The binder covers a largely nonpolar surface on 8-oxo-dGTP diphosphatase from Laceyella, formed by two short helices, the loop between them and a neighboring strand, with charged residues around the rim. All structures and binding outcomes described here come from computation, not from experiment.

Target sequence: MLDVECRYTMCFIKKNDEILLLNREKSAWMGRWNGLGGKIEPGETPLESALREVKEEAGLHLEKMDCRGRLIWILEDGKRGGMHLYWAELPADRTCPTPAKTDEGILDWKPITWILHPENKGMSVNVVKCLPFLLADEKQHLFQLHWRGEELIAFDHAELSD

Starting binder, 74 residues: MSTERESFKKLIEEFLEALQKNKGEKRKEIFKKFLESLTDKEFYYFTAYFTEYVTDPELWDIYLEFLEKRLKKR

This is the structural model for those sequences.
């Protein structure tokens, strides 16, 4: 298990068979659909950061989210970073209308079958690689993505104990 | 953990090799039967790897139908 400080959160919010995604305009993840989340602010726990980001980005006031582990990126030059992963499921009747233009970008509910479609080139690799495992069970997971430029050259996964 | 993942990955590779030895409707039937035999956890784990190994668009449609069915069970 890597000793990496995870400075970000990524949140998967599911309603029915859809995940709430954000296509950000001004970030390192610009131009791809991602989970909600962002940088953890000083003094915040990862959970506090996740709840704040979901409220800011989608107007959703959640009381809790399930921790689903961490995703670590490892760059060619040895630099590393990571995200804490969070999961919430909303009742089918919960109102969160999309598509919506936000200060961060475009917010939209996307079908999981669209997200995981083999020809879909619009998704963050982080989302596509971890979502199937998050659907498989409620355990915490460790994902490690090794990059060479924009090419993902290795992907590792481990289940963590509850 | 890595041993279990490697064992499952090897099982997938062996199945996909058998799949490649068939074509047409027989190939589709073999794929459907394989997907039906998986537990929900196995099915989602298979999802993480199948795009590396299954490049036939007709098999993708079959996979997506099973994905939709499994999602409705949750």
């Amino acid at each position: 298990m890597l000793d990496v400080e995870c400075r970000y959160t990524m949140c998967f919010i599911k309603k029915n068979d859809e995940i709430l995604l954000l296509n950000r305009e001004k970030s390192a993840w610009m131009g791809r659909w991602n989970g909600l989340g962002g940088k953890i602010e000083p003094g915040e726990t990862p959970l506090e950061s996740a709840l704040r980001e979901v409220k800011e980005e989608a107007g959703l006031h959640l009381e809790k989210m399930d921790c689903r582990g961490r995703l670590i990126w490892i760059l060619e030059d040895g630099k590393r970073g990571g995200m804490h992963l969070y999961w919430a499921e909303l009742p089918a009747d919960r109102t969160c209308p999309t598509p919506a233009k936000t200060d961060e970008g475009i917010l939209d509910w996307k079908p999981i079958t669209w997200i995981l479609h083999p020809e879909n080139k619009g998704m963050s690799v982080n989302v596509v690689k971890c979502l199937p495992f998050l659907l498989a069970d409620e355990k915490q997971h460790l994902f490690q993505l090794h990059w060479r430029g924009e090419e993902l050259i290795a992907f590792d996964h481990a289940e963590l104990s509850d | 953990m890595s041993t279990e993942r490697e064992s499952f990955k090897k099982l997938i590779e062996e199945f996909l090799e058998a799949l490649q030895k068939n074509k047409g409707e027989k190939r589709k039937e073999i794929f459907k039967k394989f997907l039906e035999s998986l537990t929900d956890k196995e099915f989602y784990y298979f999802t993480a790897y199948f795009t590396e190994y299954v490049t036939d668009p007709e098999l993708w449609d079959i996979y997506l139908e099973f994905l939709e069915k499994r999602l409705k069970k949750r």

The binder's third helix lays Tyr44, Tyr45, Thr47 and Ala48 across the target's Pro132, Phe133, Leu135 and Ala136. Its fourth helix runs Trp60, Leu64, Leu67 and Leu71 along the target's stretch from Ile112 to Glu119. Each variant is compared with the baseline, the best design so far.

## Variant 1: Thr47Gln + Arg74Phe

The calculation strongly disfavors Thr47Gln + Arg74Phe. In the baseline, Thr47 rests on the target's Pro132, while the terminal Arg74 forms a salt bridge with Glu89 and a hydrogen bond to the Leu135 backbone. Phenylalanine can make neither polar link, and glutamine may crowd the proline. No reliable pose emerges, and the two effects cannot be separated.

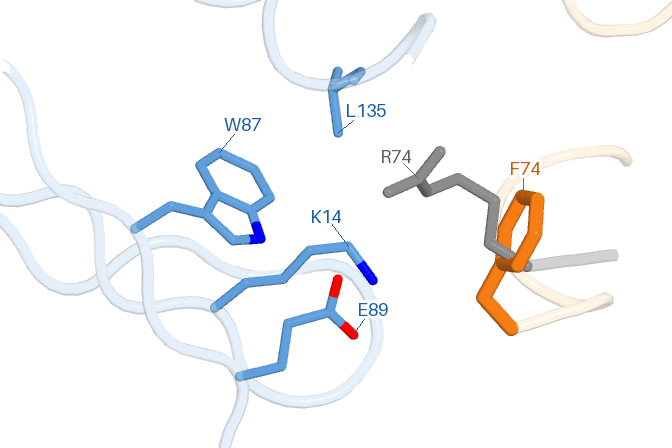
Arg74Phe near the target's Lys14, Glu89 and Leu135, with the old side chain gray, the new one orange and target residues blue. Each close-up shows one of several predicted models, with close polar atoms joined by dashes; some don't hold up in repeat predictions, and the text doesn't count them.

## Variant 2: Ala48Tyr + Leu71Arg

Ala48Tyr + Leu71Arg gives a much poorer predicted binder. Ala48 sits against the target's Phe133, and Leu71 against Ile112 and Leu135. One swap adds bulk and the other brings charge to a nonpolar patch; either could explain why the model cannot place this binder with confidence.

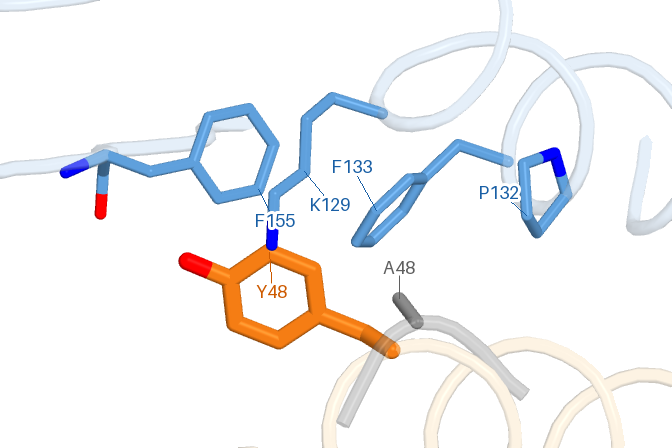
Ala48Tyr, laid onto the earlier pose, beside the target's Lys129, Pro132, Phe133 and Phe155.

## Variant 3: Glu52Lys + Leu67Lys

Glu52Lys + Leu67Lys is predicted to destabilize the complex greatly. Position 52 has no lasting contact either way, but Leu67 normally lies on the target's Thr113 and Leu116. The binder adopts another pose, with Lys67 hydrogen-bonding to Asn23 and touching Met30 and Gly31. The original site probably accommodates a charge poorly, though the swap is not tested alone.

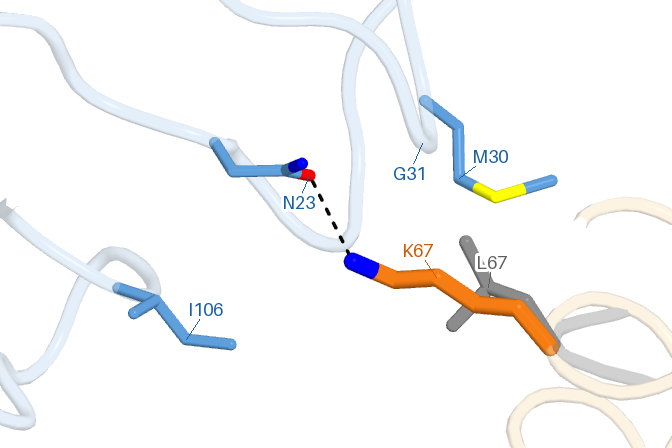
Leu67Lys near the target's Asn23, Met30 and Gly31, with the old binder laid onto the new pose.

## Variant 4: Leu71Val

Leu71Val is computed to be favorable and becomes the baseline. Near the end of the fourth helix, valine keeps the target's Ile112 and exchanges Leu135 for Asp17. The binder's Thr55 and Leu64 now reach Pro118, and Tyr63 hydrogen-bonds to the Leu116 backbone, while Arg5 and Thr47 lose their partners. A shorter nonpolar side chain may let the helix settle more comfortably.

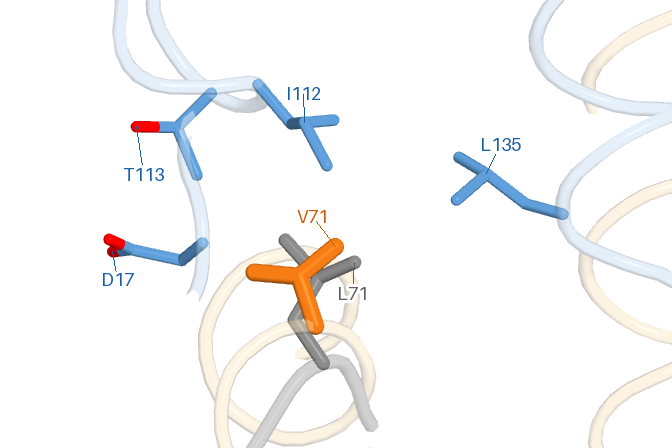
Leu71Val among the target's Asp17, Ile112, Thr113 and Leu135.

## Variant 5: Arg5Glu

Arg5Glu is disfavored by the calculation. Arg5, in the first helix, has no regular partner in this baseline, whereas glutamate hydrogen-bonds to the target's His157. The binder's Thr47 and Thr51 regain Pro132 and Pro118, but the new contacts of Thr55, Tyr63 and Leu64 vanish. An added hydrogen bond does not guarantee a net gain.

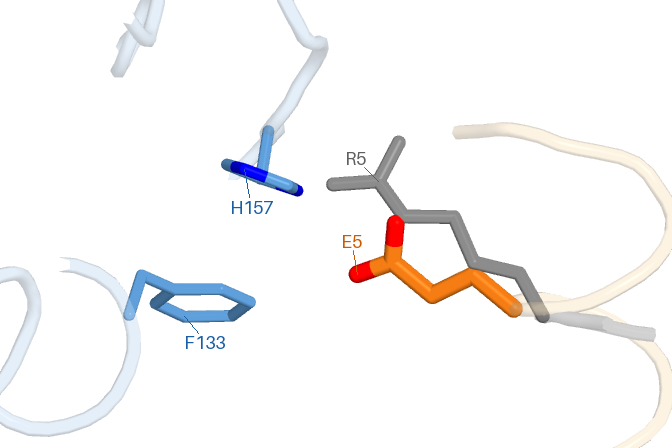
Arg5Glu by the target's Phe133 and His157, with the old binder laid onto the new pose.

## Variant 6: Leu64Val

With Leu64Val, the design is a far poorer predicted binder. Leucine reaches from the fourth helix to the target's His117 and Pro118; valine touches Thr113 instead. The binder's Tyr63 also loses its hydrogen bond, and Lys72 leaves Asp17. Valine's shorter reach and weaker helix preference are plausible causes.

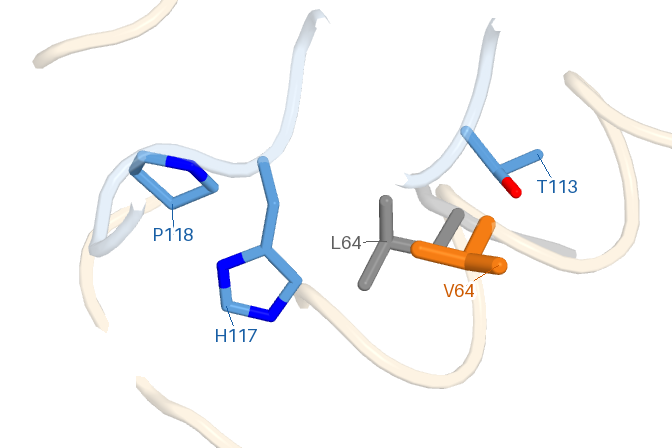
Leu64Val beside the target's Thr113, His117 and Pro118.

## Variant 7: Arg5Glu + Tyr63His

The calculation favors Arg5Glu + Tyr63His, and both swaps join Val71 in the baseline. Glu5 hydrogen-bonds to and lies against the target's His157, while His63 gives up the tyrosine's bond to Leu116 and finds no stable replacement. Thr47 and Thr51 regain their prolines as Tyr44, Thr55 and Leu64 lose proline contacts. Since Arg5Glu alone is unfavorable, His63 makes the difference in this pairing, although the contacts do not show why.

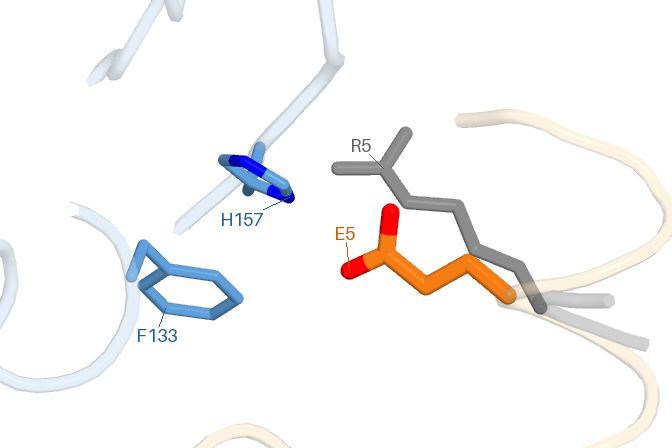
Arg5Glu near the target's Phe133 and His157, with the old binder superposed on the new pose.

## Variant 8: Tyr44Phe + Tyr49Met

Tyr44Phe + Tyr49Met is computed to be unfavorable. In the third helix, Phe44 retains the tyrosine's contacts with the target's Leu135 and Ala136. Met49, however, loses the contact that Tyr49 makes with Phe133, which makes it the likelier cause.

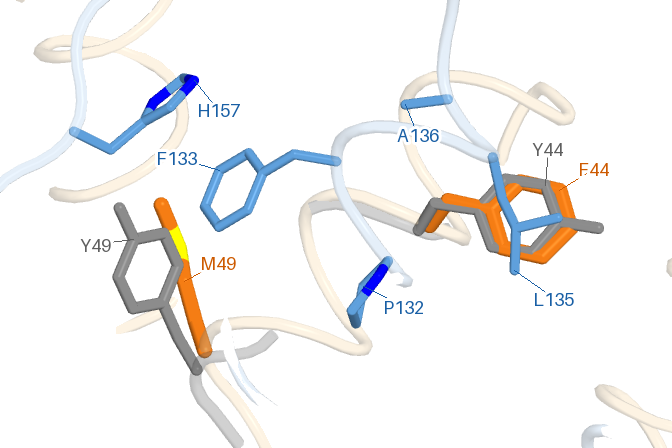
Tyr44Phe and Tyr49Met facing the target's Pro132, Phe133, Leu135, Ala136 and His157.

## Variant 9: Tyr49Met

Tyr49Met alone is also predicted to destabilize the complex. Again the contact with the target's Phe133 disappears, so this swap is enough to incur a penalty. A broad aromatic ring probably meets that phenylalanine better than a flexible methionine does.

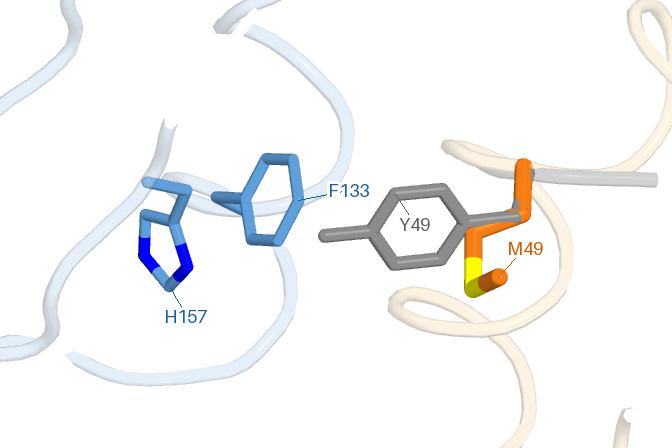
Tyr49Met near the target's Phe133 and His157.

## Variant 10: Ala48Leu

Ala48Leu is heavily disfavored by the calculation. Alanine nestles against the target's Pro132 and Phe133, whereas leucine touches Lys129 and Phe133. The binder's Tyr44 and Arg74 recover earlier contacts, but Tyr45 leaves Ala136 and His157, and Lys41 loses its salt bridge to Asp137. The added bulk seems to lever the third helix out of place.

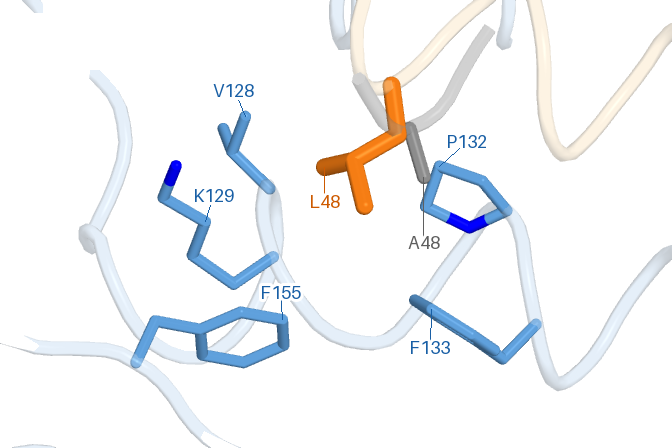
Ala48Leu among the target's Val128, Lys129, Pro132, Phe133 and Phe155.

## Variant 11: Leu64Pro

Leu64Pro yields a much poorer predicted binder. Proline still touches the target's His117, and the binder's Tyr49 even gains Phe155, so lost contacts do not explain the result. Proline lacks a backbone amide hydrogen and probably strains the fourth helix; like valine, it is also shorter than leucine.

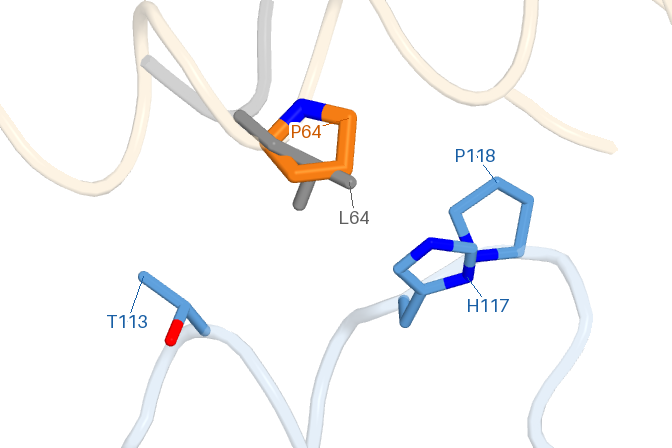
Leu64Pro beside the target's Thr113, His117 and Pro118.

## Variant 12: Glu52Ser + Trp60Ile

Glu52Ser + Trp60Ile is computed to be highly unfavorable. Glu52 only grazes the target's Lys129, and serine has no consistent partner. Trp60 spreads over Pro118 and Glu119, whereas Ile60 meets Lys121 in a different pose. Losing the wide ring is the more plausible cause, but neither swap is isolated.

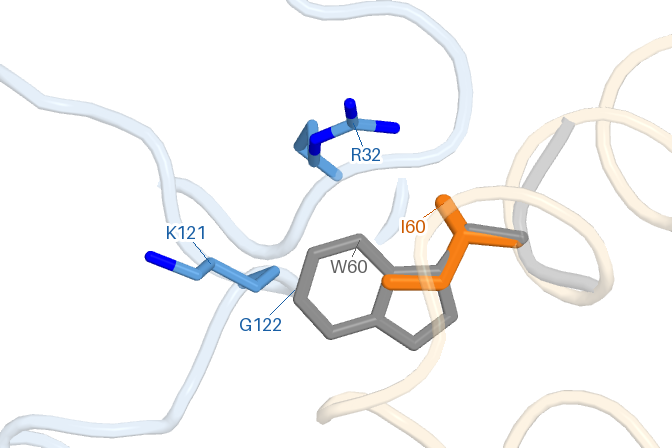
Trp60Ile near the target's Arg32, Lys121 and Gly122, with the old binder laid onto the new pose.

## Variant 13: Ala48Met

Ala48Met is predicted to destabilize the complex severely. Methionine keeps the target's Pro132 and Phe133, but the binder's neighboring Tyr45, Thr47 and Tyr49 lose His157, Pro132 and Phe133, respectively. Even a flexible side chain appears too large here, consistent with the leucine and tyrosine variants.

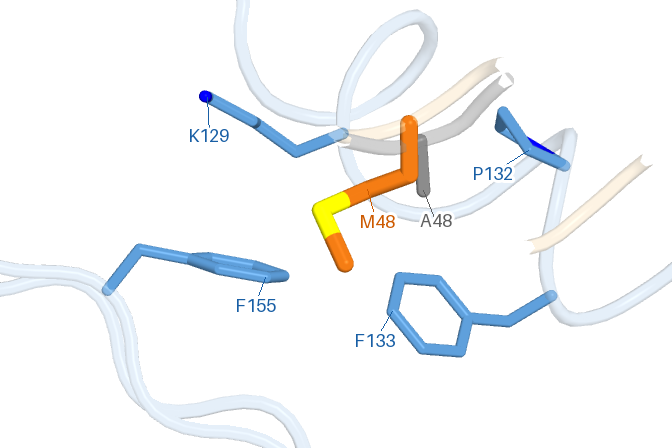
Ala48Met against the target's Lys129, Pro132, Phe133 and Phe155.

## Variant 14: Glu68Leu

Glu68Leu leaves predicted binding essentially unchanged and is not carried forward. Both side chains extend from the fourth helix to the target's Thr113, and leucine also touches Asp17. Extra nonpolar surface apparently earns little at this polar edge.

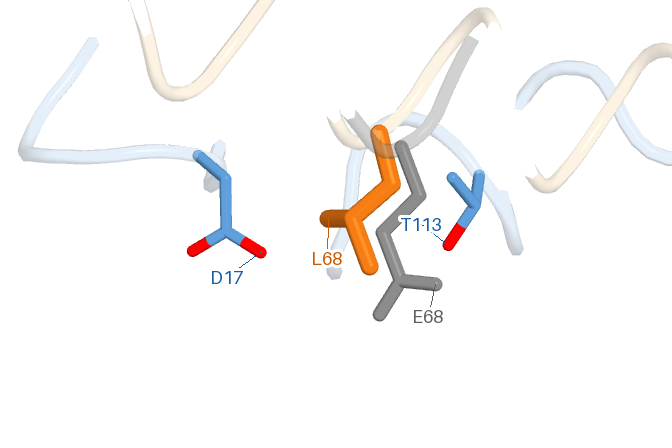
Glu68Leu beside the target's Asp17 and Thr113.

## Variant 15: Thr47Val + Lys72Arg

The calculation sharply disfavors Thr47Val + Lys72Arg. Valine still meets the target's Pro132, but Arg72, in the binder's tail, loses the lysine's contact with Asp17. The pose shifts and Tyr45 leaves His157. Both swaps look conservative, and the contacts do not reveal which is responsible.

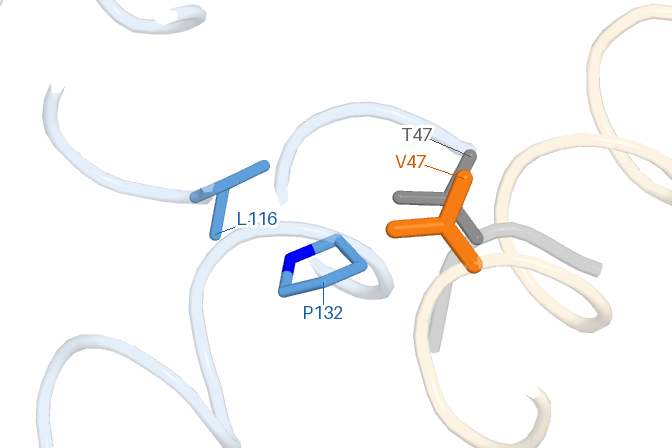
Thr47Val next to the target's Leu116 and Pro132.

## Variant 16: Asp61Lys

Asp61Lys is computed to be about neutral, and the baseline stands. Neither side chain at this fourth-helix position holds a contact with the target, which probably explains why reversing the charge matters so little.

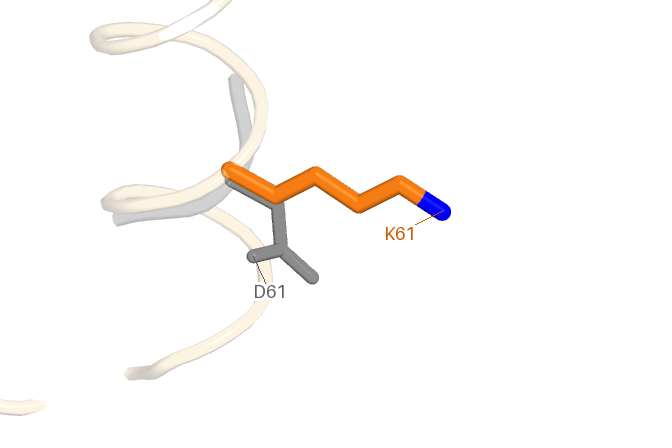
Asp61Lys, with no target residue close enough to be drawn.

## The resulting design

The best design carries Arg5Glu + Tyr63His + Leu71Val. It is a far better predicted binder than the start, with a confidently modelled interface.

Its sequence: MSTEEESFKKLIEEFLEALQKNKGEKRKEIFKKFLESLTDKEFYYFTAYFTEYVTDPELWDIHLEFLEKRVKKR

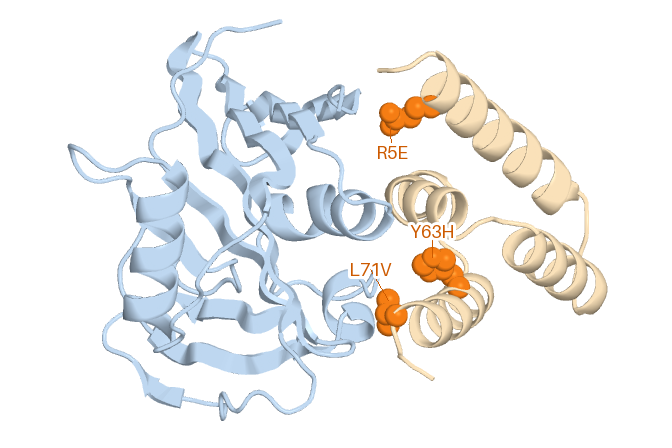
The whole complex, with the target pale blue, the binder pale orange and the changed side chains as orange spheres.

## What this target wants

Over the target's Pro132 to Ala136, the predictions favor a closely seated third helix, with a small alanine at binder position 48 and aromatic rings around it. Tyr49 meets Phe133, Tyr44 covers Leu135 and Ala136, and Tyr45 both touches Phe133 and hydrogen-bonds to Glu159. Along the target's Ile112 to Glu119, they favor nonpolar side chains of matched size: Leu64, Val71 and, on the evidence of paired swaps, Trp60 and Leu67.

At the rim, the binder's Lys41 pairs with Asp137 and Glu159, and Glu5 bonds to His157, though Glu5 is favored only together with His63. Positions 61 and 68 tolerate the swaps tried. The predictions argue against bulk at 48, methionine at 49, and valine or proline at 64; less certainly, they also disfavor charge at 67 or 71 and changes to Thr47.